# Nanobody replacements against ribosomal protein bS20c

The target is small ribosomal subunit protein bS20c from Rhodophyta, possibly a single domain of it.

Target sequence: MSKNLSATKRTQISIRNRFRNRIYKSTIKTLTKKYLASLHNSNYDHALSNLAILYSKIDKAIKRGVIHKNNGSRKKSSLARAMKNALQ

Starting nanobody, numbered sequentially along the chain rather than by an antibody scheme: QVQLQESGGGLVQAGGSLRLSCAASEHSSLFLNVGWFRQAPGKEREFVAAINLADGRTYYADSVKGRFTISRDNAKRTQYLQMSSLKPEDTAVYYCAASSSLDLEYDEDEWDYWGQGTQVTVSS

Backbone model:
């Protein structure tokens, strides 16, 4: 039984980590859709507000180890390019 | 109300080439990725190719690398799938798709917008 406590604890940690990663992914997906819709509708005040929140969430995910730093930088670059393309 | 419309499907002999087109009704600001999936009879829909609209990166399923090329004309809001060296196993309905995800996703459930599909048939 004591040997299995370590395996049970690792299983519970794995479930918690997958749940936290799923919350992060869902949150970013929702915010990205809001950001893109704001750009589409030329609502640039809301788009800039959404972008700031997205950057903050990406930075937090990097700090927590949910995503790699290079992955986070790529995501920020993609979001910034979406704004640049919409302003053309 | 994004609408995707495929064109260019048809019958082609093995070894031949075909170019699929997909036009979007809305500006690309609503999504970050466009791509193609395909579904052969009795099989699950599978990823074929995609292009990220922000940085132009392209992605290919291993089964089509070197034979298929995805490209994008932003001014026309149209993406193209150039298919070369076609094989009978490339026979499928090809679907245009678009996604607002920041990561490229190979899972069809992560793609938000879909066309109606166009048939590609490769005869021996």

All structures and outcomes here are computed predictions, and none has been tested experimentally.

## 1. Positions 30, 32 and 53

Changing binder leucine 30 to isoleucine, leucine 32 to aspartate and leucine 53 to isoleucine gives a variant that ranks far below the start, with no reliable placement on the target. Originally, Leu30 and Leu32 in the CDR1 loop rest against target His40 and Leu36 respectively, while Leu53 in CDR2 makes no consistent contact. A charge beside hydrophobic Leu36 is a plausible cost, though the replacements cannot be judged separately. The start remains the working design.

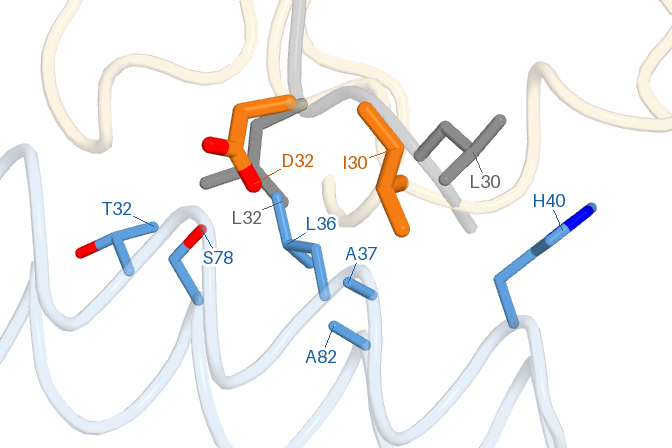
Leucine 30 to isoleucine and leucine 32 to aspartate, overlaid on the earlier pose near target Leu36 and His40, with old side chains gray, new ones orange and target residues blue. Dashes in these pictures mark polar contacts in a single prediction; the description keeps to bonds found in a majority of the models.

## 2. Positions 31 and 110

Phenylalanine 31 to tryptophan with glutamate 110 to arginine is predicted to be very damaging, and the binding position becomes uncertain. Phe31 only grazes target Leu36, but Glu110 in CDR3 forms salt bridges with target Lys25 and Lys29. Arginine would turn that attraction into repulsion.

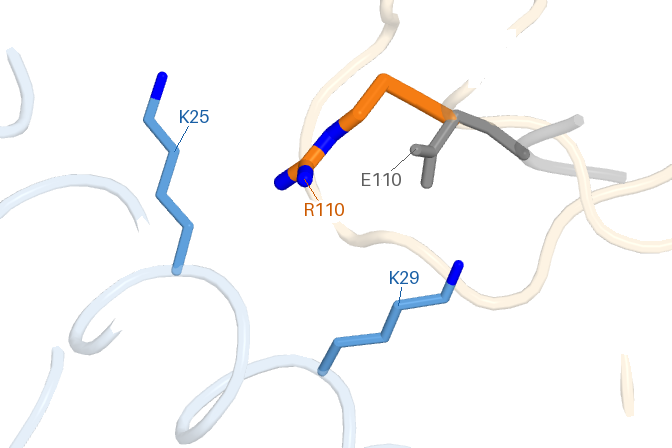
Glutamate 110 to arginine, with target Lys25 and Lys29.

## 3. Positions 29 and 32

Serine 29 to arginine and leucine 32 to glutamine together score far below the working design. Ser29 donates or accepts a hydrogen bond at target His40, and Leu32 meets target Leu36. The variant cannot be placed reliably, but a polar group at 32 and extra positive charge facing a basic target are both possible liabilities.

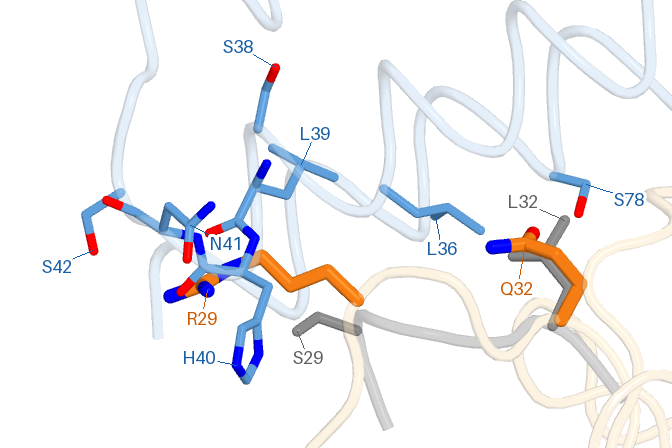
Serine 29 to arginine and leucine 32 to glutamine, overlaid on the earlier pose near target Leu36, Leu39 and His40.

## 4. Positions 55 and 103

With aspartate 55 to glutamate and aspartate 103 to asparagine, the nanobody is predicted to bind much worse, and no clear arrangement emerges. Asp55 only brushes target Arg81, whereas Asp103 forms a salt bridge with target Lys75. Asparagine keeps the shape but lacks the charge, which may account for the loss.

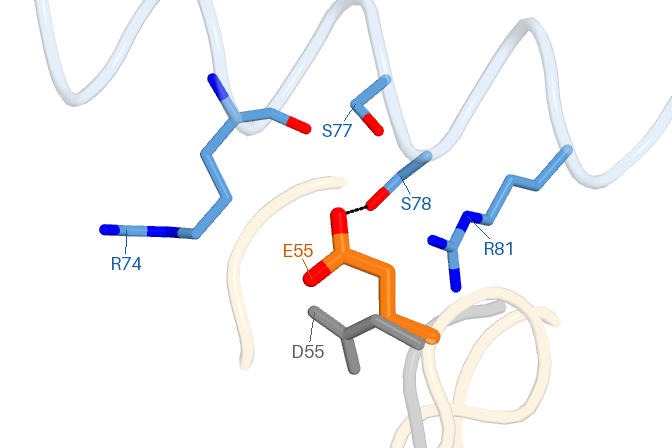
Aspartate 55 to glutamate, with target Arg74, Ser78 and Arg81.

## 5. Positions 31, 33 and 54

The variant carrying phenylalanine 31 to tyrosine, asparagine 33 to histidine and alanine 54 to isoleucine ranks higher and becomes the working design. Position 31 still just grazes target Leu36, and position 33 still has no steady partner. Ala54 lies against target Ser78 and Arg81, with a backbone hydrogen bond to the latter. Ile54 loses that bond but extends its contact to target Ala82. Broader nonpolar coverage of this helix may be the benefit, although isoleucine is not tested alone.

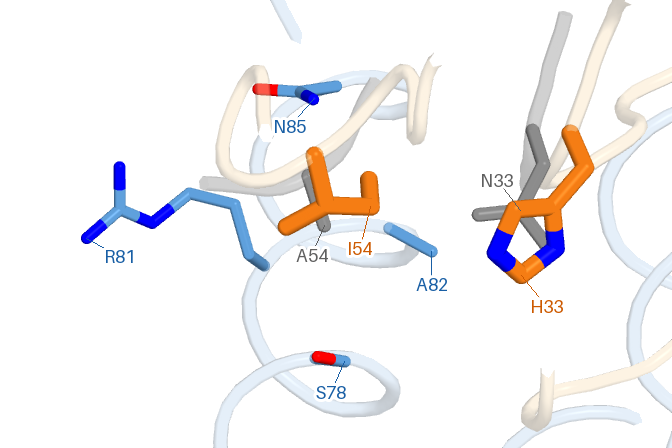
Alanine 54 to isoleucine and asparagine 33 to histidine, with target Ser78, Arg81 and Ala82.

## 6. Positions 32 and 110

Leucine 32 to glutamine plus glutamate 110 to phenylalanine ranks far lower, without a dependable pose. In the working design, Glu110 holds target Lys29 through a salt bridge and a backbone hydrogen bond, and Leu32 sits against target Leu36. The variant puts a polar side chain at the hydrophobic contact and a hydrophobic one at the charged contact, so either mismatch could matter.

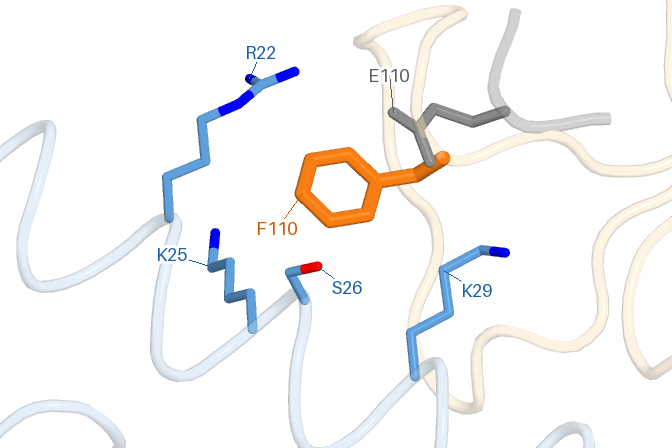
Glutamate 110 to phenylalanine, with target Lys25 and Lys29.

## 7. Positions 99, 100 and 112

Serine 99 to leucine, serine 100 to tyrosine and aspartate 112 to glutamate are jointly predicted to be highly damaging, leaving the complex unresolved. Ser99 lightly touches target Lys29, Ser100 skims target Thr32, Lys33 and Leu36, and Asp112 pairs with Lys33. Every replacement adds bulk, so CDR3 may have little spare room against this helix.

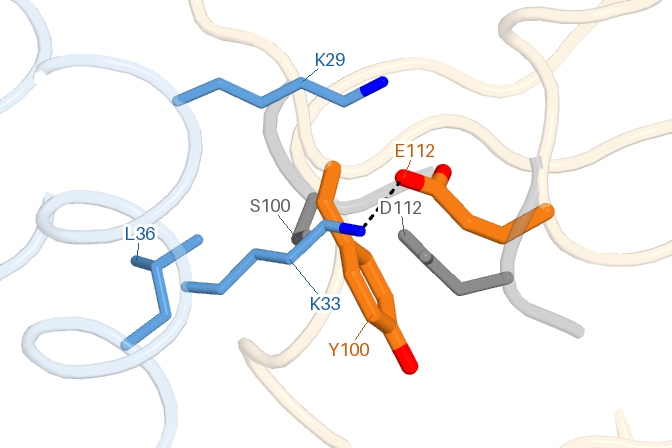
Serine 100 to tyrosine and aspartate 112 to glutamate, with target Lys29, Lys33 and Leu36.

## 8. Positions 32 and 112

Leucine 32 to isoleucine combined with aspartate 112 to glycine scores below the working design. Ile32 preserves the contact with target Leu36, but Gly112 cannot keep the salt bridge to target Lys33. Binder Glu105 gains a bridge to target Lys29, apparently too little to compensate.

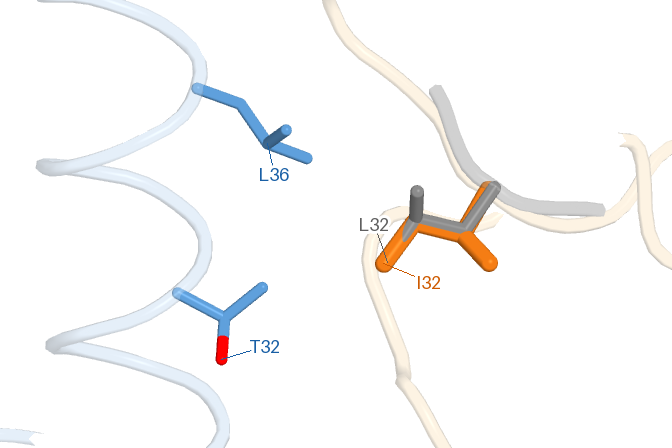
Leucine 32 to isoleucine, with target Thr32 and Leu36.

## 9. Positions 54 and 57

Returning isoleucine 54 to alanine while changing arginine 57 to serine ranks lower. Ala54 recovers its backbone hydrogen bond to target Arg81 but no longer reaches target Ala82. Ser57 makes no stable contact, whereas Arg57 sits close to target Arg74. Removing that like-charge pairing might be expected to help, but any relief seems outweighed by the smaller contact surface.

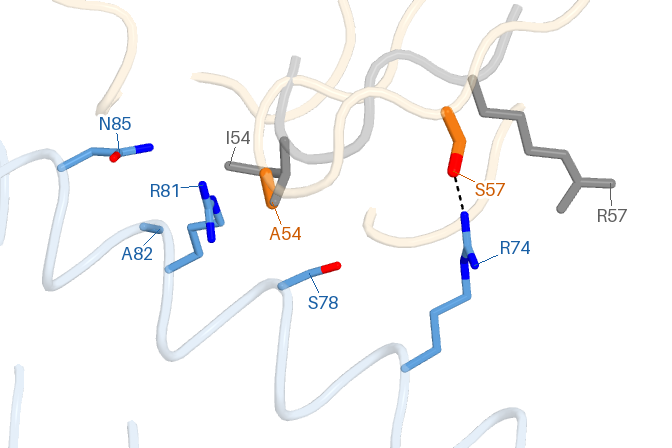
Isoleucine 54 to alanine and arginine 57 to serine, with target Arg74, Arg81 and Ala82.

## 10. Positions 32 and 102

The pairing of leucine 32 to methionine with leucine 102 to serine is predicted to bind much worse. Met32 reaches beyond target Leu36 to Ser78 and Leu79, and binder Asp103 now leans against target Lys75. However, Ser102 gives up the hydrophobic contact between Leu102 and Leu79 and only brushes Lys75. Since coverage at 32 grows, the missing leucine at 102 is the likelier cause.

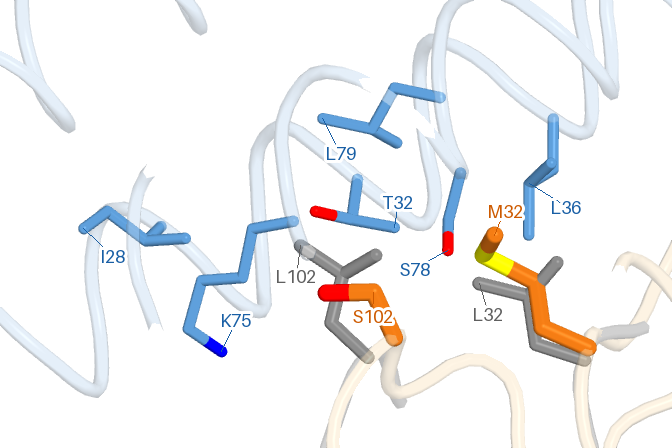
Leucine 32 to methionine and leucine 102 to serine, with target Leu36, Lys75, Ser78 and Leu79.

## 11. Positions 53 and 100

Leucine 53 to valine and serine 100 to alanine are predicted to be advantageous together, and both enter the working design. Neither residue at 53 contacts the target consistently. Where Ser100 only skims the helix, Ala100 settles against target Lys33, and neighboring Ser101 comes to rest on target Lys29. A small nonpolar group may let CDR3 sit closer to the lysines' hydrocarbon stems. The gain comes despite binder Ser29 losing its hydrogen bond to target His40 and binder Ile54 losing its contact with target Ser78.

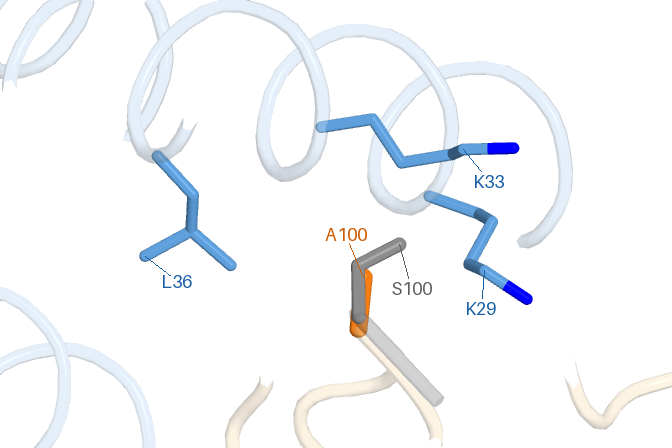
Serine 100 to alanine, with target Lys29, Lys33 and Leu36.

## 12. Positions 30 and 112

Introducing leucine 30 to proline and aspartate 112 to glutamate puts the variant far below the working design. Glu112 keeps the salt bridges to target Lys29 and Lys33 and also lies along Lys33, although binder Ser101 loses its contact with Lys29. Pro30 gives up target His40 and only grazes target Leu36. That loss, perhaps with proline's constraint on the CDR1 backbone, is a plausible explanation.

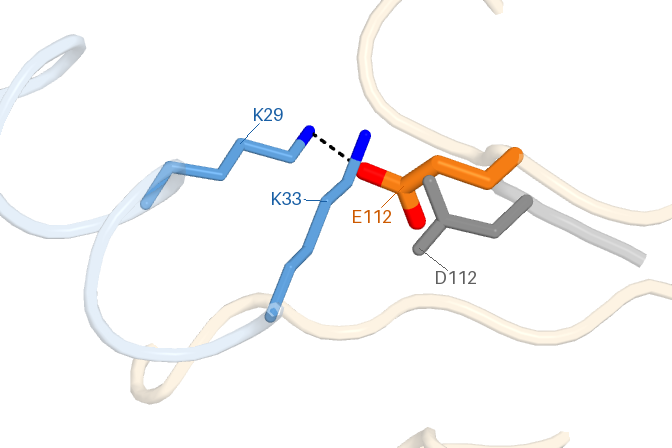
Aspartate 112 to glutamate, with target Lys29 and Lys33.

## 13. Positions 29, 55 and 99

Serine 29 to phenylalanine, aspartate 55 to glutamate and serine 99 to tryptophan yield a much lower-ranking variant that cannot be positioned with confidence. In the working design, Ser29 rests on target Leu39, while Asp55 and Ser99 have glancing contacts with target Arg81 and Lys29 respectively. Aromatic rings in place of serines may crowd the interface, but the contacts do not settle the cause.

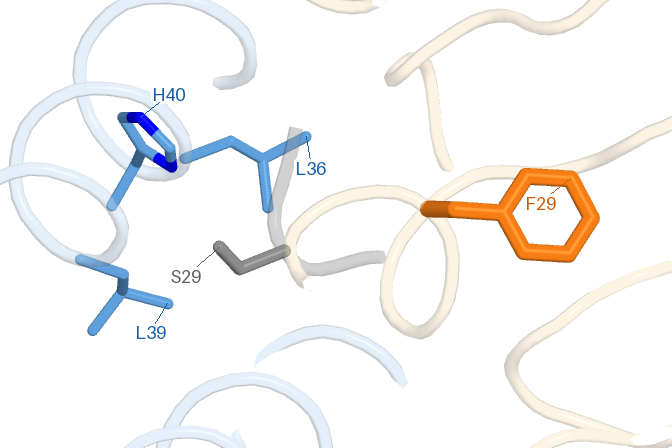
Serine 29 to phenylalanine, overlaid on the earlier pose near target Leu36, Leu39 and His40.

## 14. Positions 100 and 107

Alanine 100 to glutamate with aspartate 107 to glutamate scores far lower and has no trustworthy pose. Asp107 has no regular target partner, while Ala100 fits against target Lys33. An acid beside a lysine sounds attractive, but this result and the earlier tyrosine variant both suggest that position 100 has room only for something small.

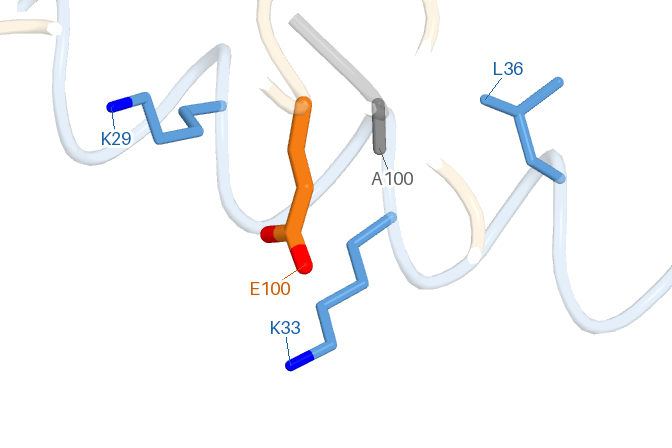
Alanine 100 to glutamate, with target Lys29, Lys33 and Leu36.

## 15. Positions 32 and 104

Leucine 32 to phenylalanine together with leucine 104 to isoleucine is predicted to bind better, and the pair is carried forward. Position 104 makes no steady target contact before or after. Leu32 meets only target Leu36, whereas Phe32 spans Thr32 and Leu36 on one target helix and Ser78, Leu79 and Ala82 on another. Binder Ile54 meanwhile loses its contact with Ala82. The ring appears to fill a largely nonpolar groove between the helices, the likeliest source of the gain.

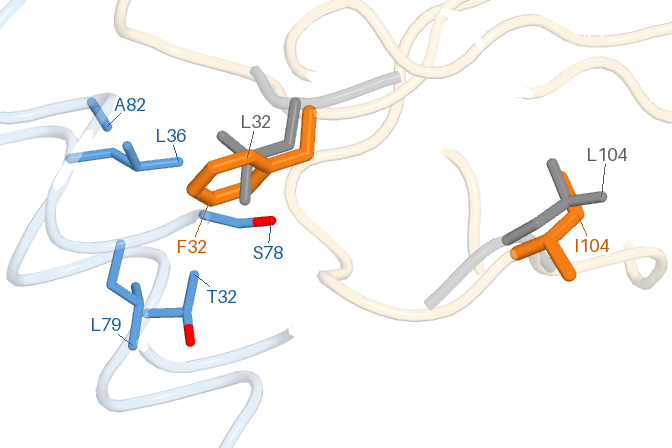
Leucine 32 to phenylalanine and leucine 104 to isoleucine, with target Thr32, Leu36, Ser78, Leu79 and Ala82.

## 16. Positions 32, 54 and 57

A variant with phenylalanine 32 to leucine, isoleucine 54 to alanine and arginine 57 to serine ranks lower. Leu32 retreats to target Leu36 alone. Ala54 keeps target Arg81, regaining the backbone hydrogen bond, but loses target Ser78. Ser57 drops both the repulsion and the surface contact that Arg57 has with target Arg74. Each smaller side chain covers less of the target, which probably explains the decline.

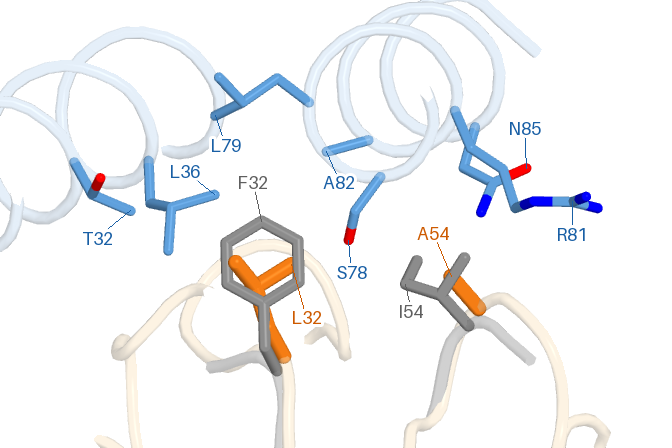
Phenylalanine 32 to leucine and isoleucine 54 to alanine, with target Leu36, Ser78, Leu79 and Arg81.

## 17. Positions 30, 32 and 103

Leucine 30 to isoleucine, phenylalanine 32 to valine and aspartate 103 to glycine are predicted to be severely damaging as a set. Ile30 retains target His40 and adds Lys33 and Leu36, but short Val32 only skims target Thr32 and Leu36. Gly103 loses the salt bridge to target Lys75. Target Lys29 also loses its hydrogen bond from binder Ser101 and its salt bridge with binder Glu110. Extra contact at 30 seems unable to offset an emptied groove and fewer charge pairs.

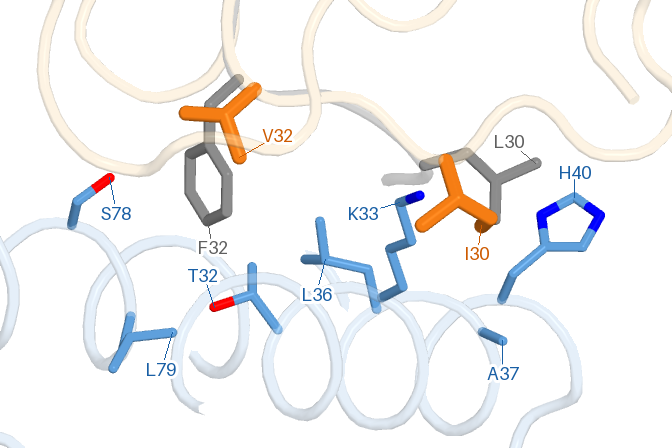
Phenylalanine 32 to valine and leucine 30 to isoleucine, with target Thr32, Leu36, His40 and Leu79.

## 18. Positions 30 and 31

Leucine 30 to methionine with tyrosine 31 to asparagine ranks far below the working design. Met30 trades target His40 for Leu36 and Leu39, while Asn31 grazes Leu36 just as Tyr31 does. These shifts do not readily explain so large a drop. Losing His40 may matter, or the aromatic ring at 31 may support the loop's shape.

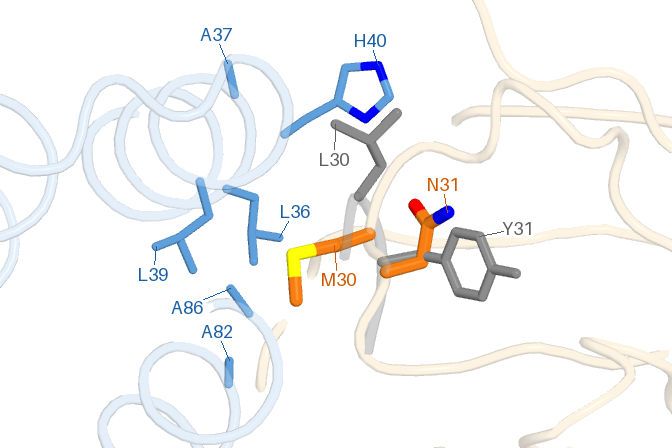
Leucine 30 to methionine and tyrosine 31 to asparagine, with target Leu36, Leu39 and His40.

## 19. Positions 101 and 105

With serine 101 to threonine and glutamate 105 to glutamine, the variant scores far lower. Thr101 stays against target Lys29 but lacks serine's hydrogen bond, and neutral Gln105 loses the salt bridge to target Lys25. Lys29 also loses its backbone hydrogen bond with binder Glu110 and its salt bridge with binder Asp112. Conservative replacements thus appear able to loosen a whole polar network.

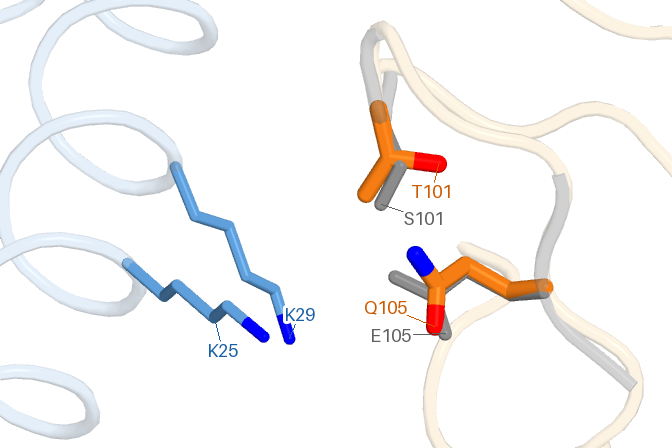
Serine 101 to threonine and glutamate 105 to glutamine, with target Lys25 and Lys29.

## The resulting design

The best design is variant 15, which ranks far above the start and has a moderately confident predicted interface. It carries Tyr31, Phe32, His33, Val53, Ile54, Ala100 and Ile104 as its replacements.

Final sequence: QVQLQESGGGLVQAGGSLRLSCAASEHSSLYFHVGWFRQAPGKEREFVAAINVIDGRTYYADSVKGRFTISRDNAKRTQYLQMSSLKPEDTAVYYCAASASLDIEYDEDEWDYWGQGTQVTVSS

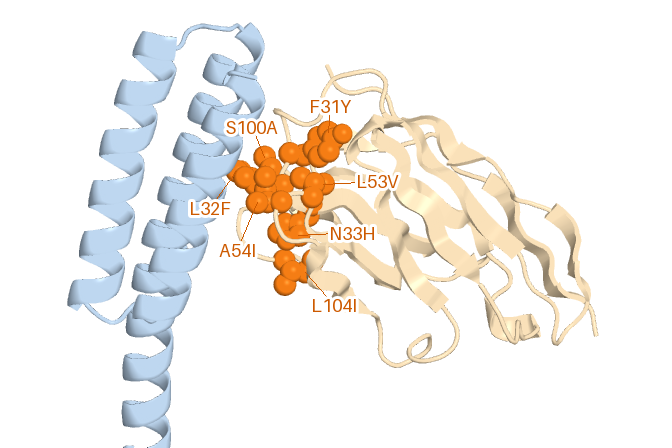
The whole final complex, with the target pale blue, the binder pale orange and side chains that differ from the start as orange spheres.

## What this target wants from a binder

The predictions favor a hydrophobic center bordered by acidic side chains, though every variant combines replacements, so individual preferences are inferred. Phenylalanine at binder position 32 fills the groove around target Leu36 and Leu79, with Leu102 meeting target Thr32, Lys75 and Leu79 alongside it. At the edges, the favored designs keep Leu30 against target His40 and Ile54 against target Ser78 and Arg81.

Around this center, the predictions favor an acidic CDR3: binder Asp103 for target Lys75, Glu105 for Lys25, Glu110 for Lys29, and Asp112 for both Lys29 and Lys33. Small side chains suit the loop's closest approach, with binder Ala100 on Lys33 and Ser101 hydrogen-bonded to Lys29.

The predictions disfavor variants that neutralize or reverse those acids, put polar or short side chains at 32 or 102, or add bulk at 29, 99 or 100. Shrinking binder Arg57 and Ile54 together is also disfavored, even though it removes a like-charge pairing with target Arg74.